# Fitting a nanobody to an aldo-keto reductase

A surface that mixes aromatic rings, aliphatic side chains and polar groups poses a chemical problem: a binder must bury the greasy parts without crowding them or stranding a charge away from water. Here that surface belongs to an aldo-keto reductase from Bacilli, possibly just one domain of it. All structures and changes in binding are computational predictions, not measurements.

Target: MTLYDKFYLNDGTTLPHVGLGTVHIQGGKGIHQVHSALDVGYRVLDTATGYNNEGMVGEAVRSSSIPREQLYVSDKLPGLAHQYDKAIDLIQETLYRTGLDYFDKYLIHWPNPKEGLYVEAWQALVDAQKYGLIKTIGVSNVFT

Starting nanobody: EVQLVESGGGLVQAGGSLRLSCVASGITIELLILAWYRQPPGNERDWVATILLEETDYADSVKGRFTVSRDNAKNTLYLQMNSLEPEDTATYYCWDYNNKIWGQGTLVTVSS

Co-folded model of the target and the binder:
Amino acid sequence: MTLYDKFYLNDGTTLPHVGLGTVHIQGGKGIHQVHSALDVGYRVLDTATGYNNEGMVGEAVRSSSIPREQLYVSDKLPGLAHQYDKAIDLIQETLYRTGLDYFDKYLIHWPNPKEGLYVEAWQALVDAQKYGLIKTIGVSNVFT
Amino acid sequence: EVQLVESGGGLVQAGGSLRLSCVASGITIELLILAWYRQPPGNERDWVATILLEETDYADSVKGRFTVSRDNAKNTLYLQMNSLEPEDTATYYCWDYNNKIWGQGTLVTVSS
């Protein structure tokens, strides 16, 4: 489901937002594709380290005429980052690769704390949110 | 001071229901990985259920009978226990995985 952010105009109307998955969008051509999507109303950009395109997504965001606060950019922690320090480092590296100061959303694989998986990585996301690097954190049960 | 305080335990007949509460103070529960554990008399603590955000997981022995939930406004974790069996008799504890804090426990006794 596409996340919708709405802007209220002075007359009470709203402008819905449509999400763009970027998994097959890369490089300089990719920047133009993202800008074209923004021109037609997309405001949500979804990337991940495994898409090998975070640099392009970041450049498209930074070079857009749309203010950063009107864009919703999401990323994901790689599925094997169980340790706190590794997860913190990877979150920071995604910020470096995108050239962004923060992500609007960041997901992690479902923690299975009974089996000792991902508890530390989840705490890393909690801390990253506390420090303003991520606005919204969440879980996914689809990726390992 | 961070505290987790369980309540709602008591004596119930087999087939009955109870709702346990775990009220947190000194800490906000919204982003915590929270769980219920239980300790049957003379036994070790066994995992019952875990919740993070809207995602939940359950021990096989309680699936379909127990529901874990939370109310962030009340800073409270719940365990709804239905179709109780004598084997569910235990002291029930809430657990905060992030900060490694236990509650004091609440006793549930299920009679035949």
């Amino acid at each position: 489901m596409t996340l919708y952010d709405k802007f209220y105009l002075n007359d009470g109307t709203t402008l819905p937002h449509v999400g763009l998955g970027t998994v097959h969008i890369q490089g300089g051509k990719g920047i133009h594709q993202v800008h074209s999507a923004l021109d037609v109303g997309y405001r949500v950009l979804d990337t991940a380290t495994g898409y090998n395109n975070e640099g392009m997504v970041g450049e498209a965001v930074r070079s857009s005429s749309i203010p950063r606060e009107q864009l919703y950019v999401s990323d994901k922690l790689p599925g094997l980052a169980h340790q706190y320090d590794k997860a913190i480092d990877l979150i920071q590296e995604t910020l470096y690769r995108t050239g962004l100061d923060y992500f609007d959303k960041y997901l992690i694989h479902w923690p299975n704390p009974k089996e000792g998986l991902y508890v530390e990585a989840w705490q890393a996301l909690v801390d990253a949110q506390k420090y303003g690097l991520i606005k919204t954190i969440g879980v996914s049960n689809v990726f390992t | 001071e961070v505290q987790l305080v369980e309540s709602g335990g008591g004596l119930v007949q087999a087939g009955g229901s109870l709702r346990l509460s775990c009220v947190a103070s000194g800490i906000t529960i919204e982003l915590l990985i929270l769980a219920w554990y239980r300790q049957p008399p003379g036994n070790e603590r066994d995992w019952v259920a875990t919740i993070l955000l809207e995602e939940t997981d359950y021990a096989d022995s309680v699936k379909g009978r127990f529901t874990v939930s939370r109310d962030n406004a009340k800073n409270t974790l719940y365990l709804q226990m239905n179709s109780l069996e004598p084997e569910d008799t235990a002291t029930y504890y809430c657990w905060d995985y992030n900060n490694k804090i236990w509650g004091q426990g609440t006793l549930v006794t299920v009679s035949s």

Numbering runs sequentially along each chain, without an antibody scheme. Mutations are always in the nanobody, and each mutant is compared with the baseline, the best design so far.

## Mutant 1

What do L31P, I33G and L53H do together?

Prediction: The mutant ranks far worse, with no reliable placement. In the baseline's CDR1, L31 forms a backbone hydrogen bond with target W122, and I33 contacts target P111, P113, V119 and W122. L53, in CDR2, also meets that tryptophan. Proline restricts the backbone, glycine removes a side chain and histidine adds polarity, so each could disrupt this hydrophobic cluster.

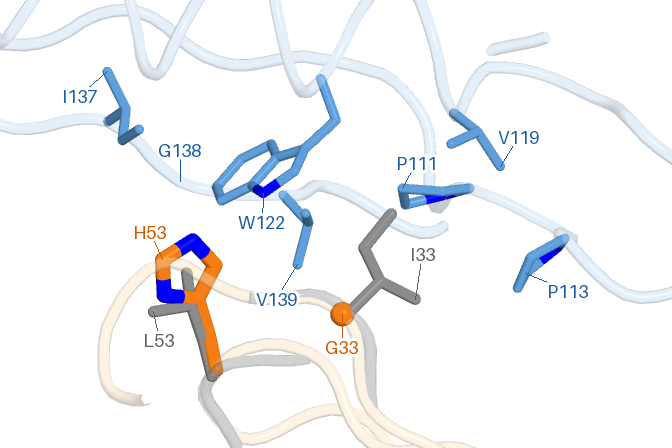
L53H and I33G overlaid on the earlier pose near target P113, V119 and W122, with old side chains gray, new ones orange and target residues blue. Only one of the repeated predictions is pictured each time, with dashes for its possible hydrogen bonds; a bond that most other predictions lack is treated as absent in the text.

## Mutant 2

How does CDR2 respond to L52I and E55Y?

Prediction: The ranking is essentially unchanged. Residue 52 keeps target W122 and V139 but loses W110 and P111. Residue 55 trades target W110 and V139 for Y8, P113 and N141. Smaller gains appear elsewhere, including a hydrogen bond from binder Y97 to the target's K114 backbone. Gains and losses may cancel, and the baseline stays.

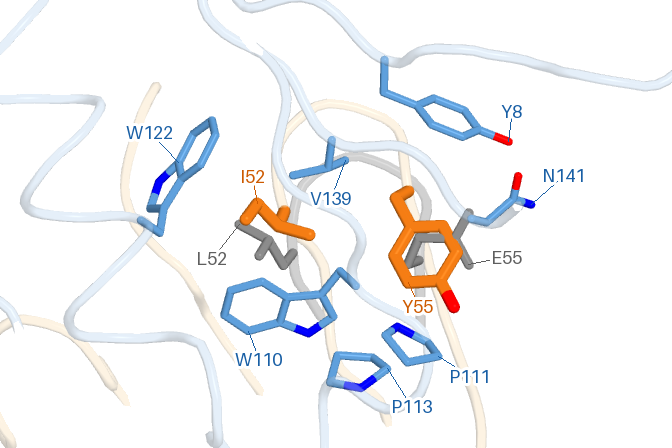
E55Y and L52I beside target Y8, W110, W122 and V139.

## Mutant 3

What follows from L31N, I33L and Y97F?

Prediction: This combination ranks far worse and has no dependable pose. Asparagine puts a polar amide where L31 lay against target V126 and I137, a plausible cost. However, residue 33 also changes shape, and CDR3's Y97, beside target P113 and V119, loses its hydroxyl.

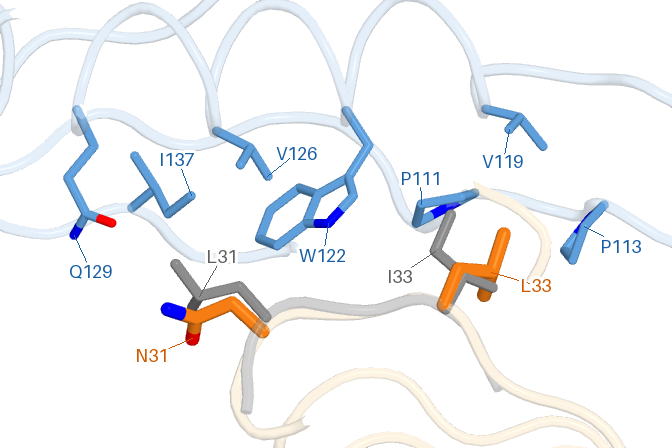
I33L and L31N overlaid on the earlier pose near target W122, V126 and I137.

## Mutant 4

Suppose CDR2 takes T50I and D57V?

Prediction: It ranks far worse, and its position is uncertain. T50 rested against target W110 and P113, while D57 only grazed W110 and N112. Both replacements are greasier, so hydrophobicity alone seems insufficient.

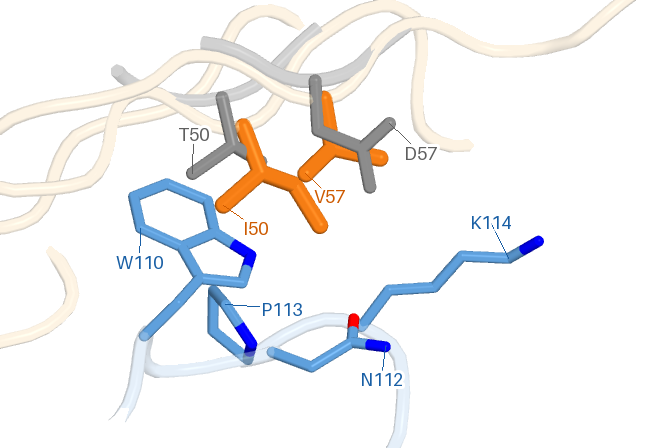
T50I and D57V overlaid on the earlier pose near target W110, N112 and P113.

## Mutant 5

What about E55D with T56I?

Prediction: The pair ranks far worse, without a trustworthy pose. Aspartate keeps the charge but shortens the chain that reached target W110 and V139. T56 had no steady partner, so contacts cannot explain its role.

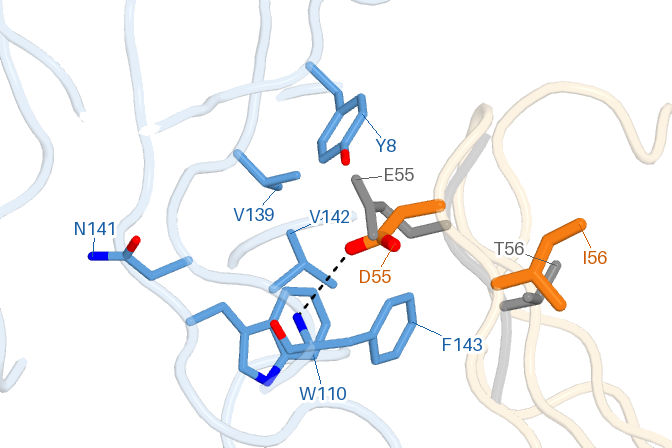
E55D and T56I near target W110, V139 and F143.

## Mutant 6

How does E55Y fare alongside N98Q?

Prediction: This mutant ranks better and becomes the baseline. Y55 again leaves target W110 and V139 for Y8, P113 and N141, while Q98 in CDR3 preserves the hydrogen bond to target Q123. Binder I33 gains target W110, and binder L53 gains target L9. An uncharged ring may suit this patch, but mutant 2 also carried it without improving, so neither mutation earns sole credit.

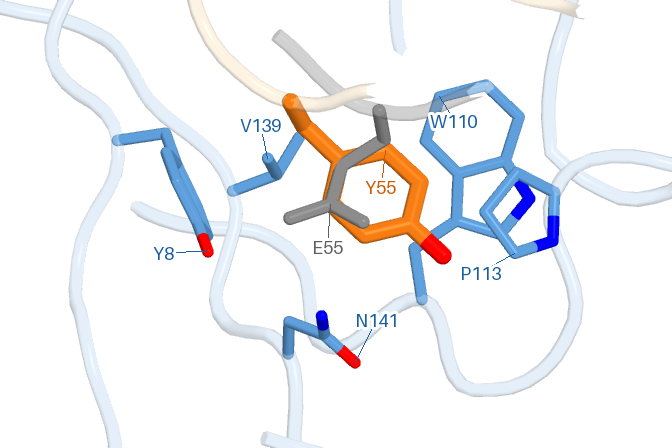
E55Y among target Y8, W110, P113, V139 and N141.

## Mutant 7

What comes of L31Y, L53Y and Y55F?

Prediction: The result ranks far worse, with its placement unresolved. Bulky rings replace the leucines touching target W122 and could crowd it. Residue 55, near target Y8 and N141, also loses its hydroxyl.

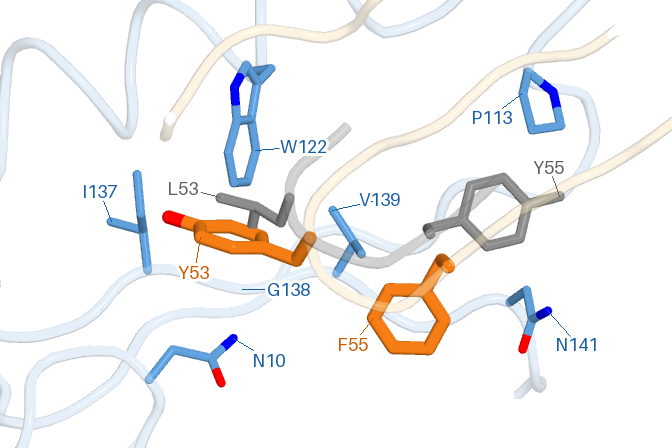
L53Y and Y55F near target N10, W122 and N141.

## Mutant 8

Where do I33D and L53Y lead?

Prediction: They give a design that ranks far worse and cannot be placed reliably. I33 sat against target W110, V119 and W122, none of which can balance a negative charge. Burying aspartate there is probably costly, though tyrosine might also crowd target L9 and N10.

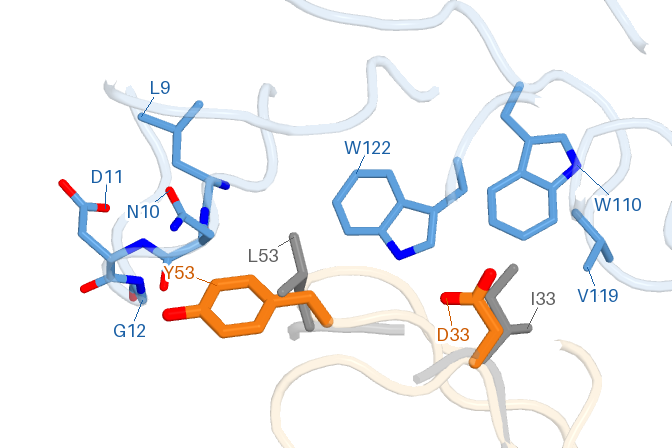
L53Y and I33D overlaid on the earlier pose near target L9, N10, V119 and W122.

## Mutant 9

What happens with I33F, L52I and Y55H?

Prediction: The trio ranks far worse, leaving the pose in doubt. Binder residues 33 and 52 both touched target W110 and W122, where phenylalanine may be too large. Histidine also offers target Y8 and P113 a smaller, more polar ring.

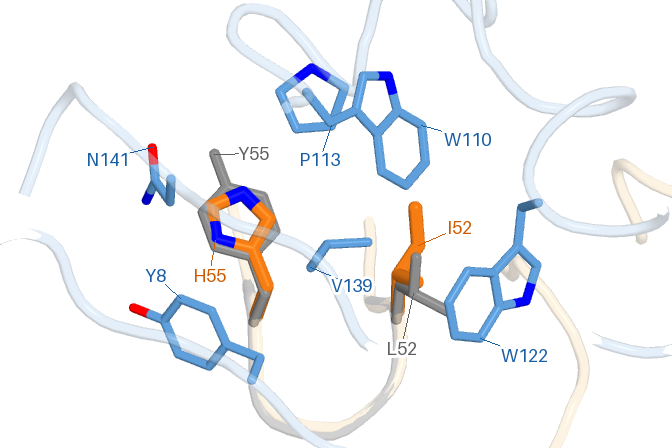
Y55H and L52I overlaid on the earlier pose near target Y8, W110 and W122.

## Mutant 10

And I33L, L52I and Y55G?

Prediction: This design ranks better and is the new baseline. L33 keeps target W110 and exchanges V119 and W122 for P113. I52 retains target W110, W122 and V139 and adds F143. G55 gives up the ring's contacts and only brushes target Y8 and F143.

Binder E54 now reaches target Y8, and binder Y97 reaches target G116. Q98 loses its hydrogen bond to target Q123 but rests against V119. Glycine may let CDR2 settle differently around the reshaped aliphatic side chains, though no mutation is tested alone.

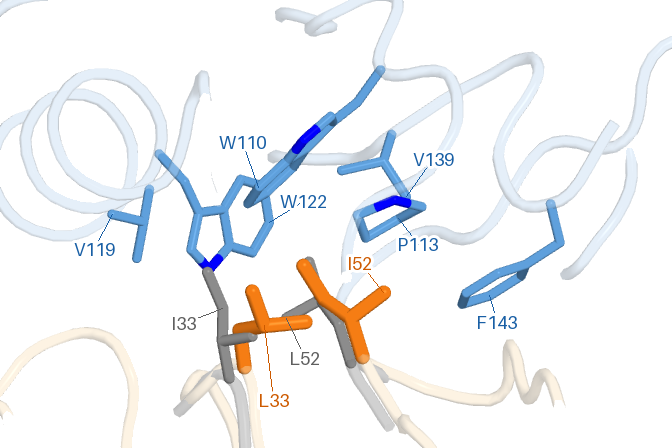
L52I and I33L among target W110, P113, W122, V139 and F143.

## Mutant 11

What is the effect of T50E and D57E?

Prediction: The mutant ranks far worse, and no pose is convincing. T50 lay at the fringe of target K114 and F143, and D57 leaned on F143. Despite the nearby lysine, longer acidic chains may fit poorly beside that ring.

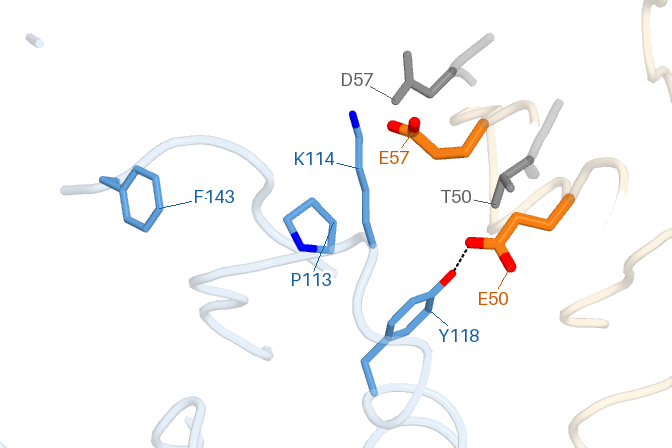
T50E and D57E near target K114 and F143.

## Mutant 12

How do E30Q, E54T and G55D compare?

Prediction: Together they rank far worse, with an uncertain orientation. E30, in CDR1, scarcely reached target N10. Threonine could lose E54's contact with target Y8, while aspartate restricts the backbone and brings charge near target F143.

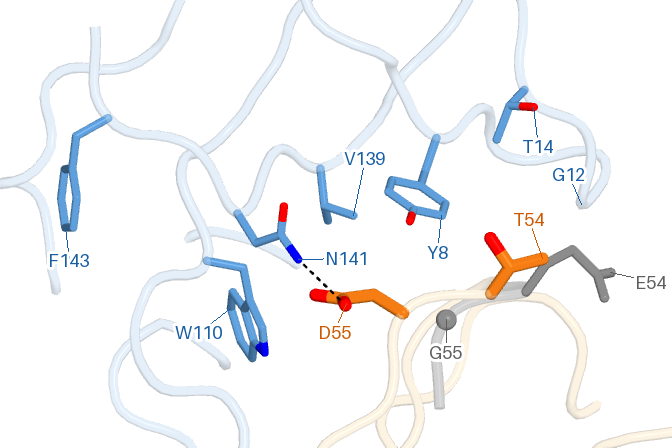
G55D and E54T near target Y8 and F143.

## Mutant 13

What if the binder carries L33W and L53F?

Prediction: It ranks far worse and finds no dependable placement. L33 fitted against target W110 and P113, and L53 against target Y8, L9, N10 and W122. Both rings preserve hydrophobicity, so size or shape is the likelier problem.

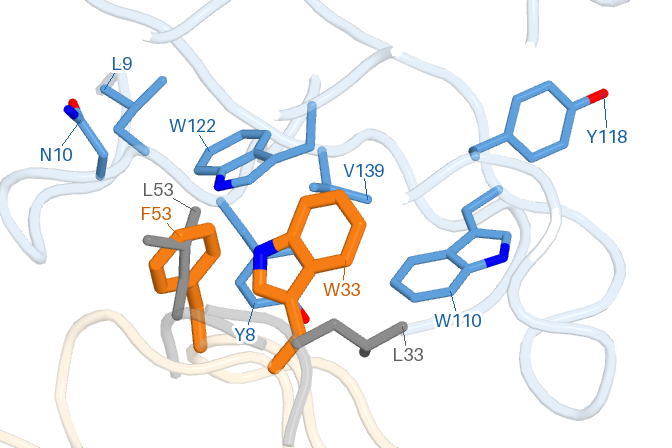
L53F and L33W near target Y8, L9, W110 and W122.

## Mutant 14

What do D57E and Y97E bring?

Prediction: A design that ranks far worse, its pose unsettled. Y97 hydrogen-bonded to the target's K114 backbone and lay against K114, G116 and V119. Glutamate can replace neither its ring nor its hydrogen-bond donor. D57E, beside target F143, may contribute too.

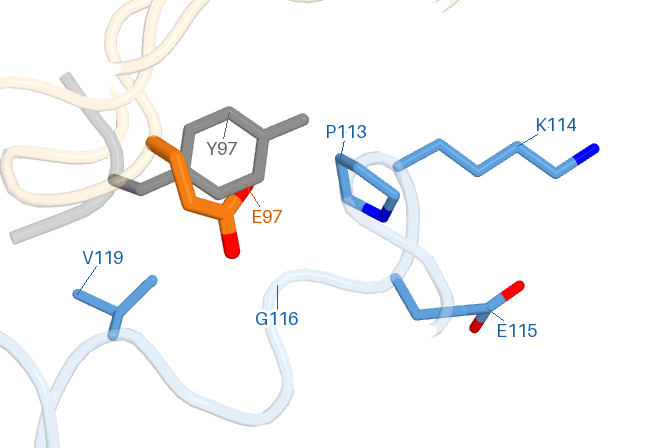
Y97E beside target K114, G116 and V119.

## Mutant 15

How does the binder take G55W, D57I and Q98I?

Prediction: It ranks far worse, with no credible pose. Tryptophan adds bulk where glycine skimmed target Y8 and F143. The isoleucines replace polar residues touching target F143 and V119, and their branching may fit poorly.

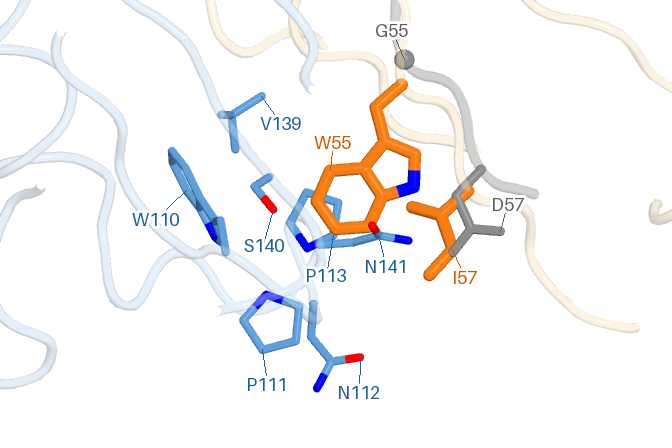
G55W and D57I near target W110, P113 and V139.

## Mutant 16

What results from L33E and G55H?

Prediction: This pair ranks far worse and cannot be positioned with confidence. Glutamate brings charge to leucine's nonpolar seat against target W110 and P113, echoing I33D. Histidine may also disturb CDR2 near target Y8.

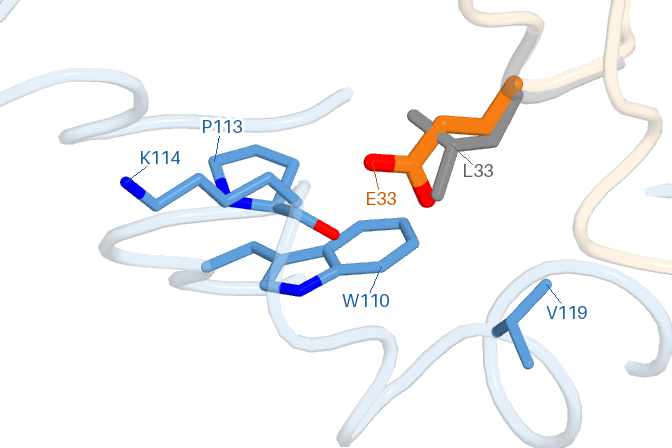
L33E overlaid on the earlier pose near target W110 and P113.

## Mutant 17

What changes with L31I, T56H and Q98L?

Prediction: The design ranks far worse, and its placement is doubtful. Isoleucine branches nearer the backbone, which could disturb residue 31's hydrogen bond to target W122. T56 only grazed target F143, and Q98 touched target V119. These contacts identify no clear cause.

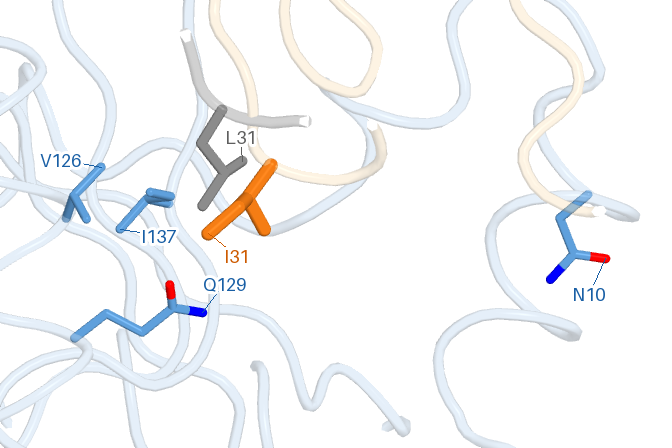
L31I near target V126, Q129 and I137.

## Mutant 18

How do L53I and Y97E fare?

Prediction: They rank far worse, without a reliable pose. Isoleucine alters the shape presented to target Y8, L9, N10 and W122, while glutamate removes the ring against target K114 and V119. Y97E also appears in mutant 14, making it a suspect, though never in isolation.

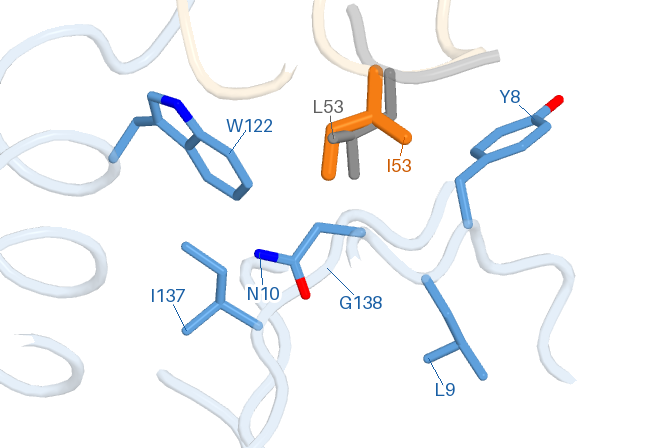
L53I near target Y8, L9, N10 and W122.

## What this target wants

Mutant 10 is the best design, carrying I33L, L52I, E55G and N98Q relative to the start. It ranks far better than the starting nanobody in predicted binding, although its modelled interface is only moderately confident.

Final nanobody: EVQLVESGGGLVQAGGSLRLSCVASGITIELLLLAWYRQPPGNERDWVATIILEGTDYADSVKGRFTVSRDNAKNTLYLQMNSLEPEDTATYYCWDYQNKIWGQGTLVTVSS

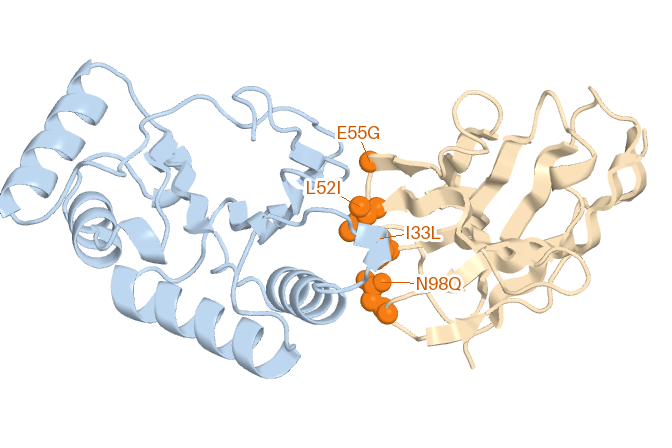
The final complex, with the target pale blue, the binder pale orange and side chains that differ from the start as orange spheres.

The predictions favor medium-sized aliphatic side chains at binder positions 31, 33, 52 and 53, covering target W110, P113, W122, V126 and V139. Leucine is retained at 31 and 53, with residue 31's backbone bonded to target W122.

Around this core, they favor keeping Y97 for its ring and its hydrogen bond to the target's K114 backbone, which framework W47 complements by touching the same lysine. Binder E54, D57 and Q98 meet target Y8, F143 and V119, respectively. Position 55 depends on context, since tyrosine and glycine each appear in an improved design.

The predictions disfavor rings at the core positions, acids at 33 or 97, and simply making the rim greasier. Every mutant combines several mutations, so these preferences remain inferences about individual positions.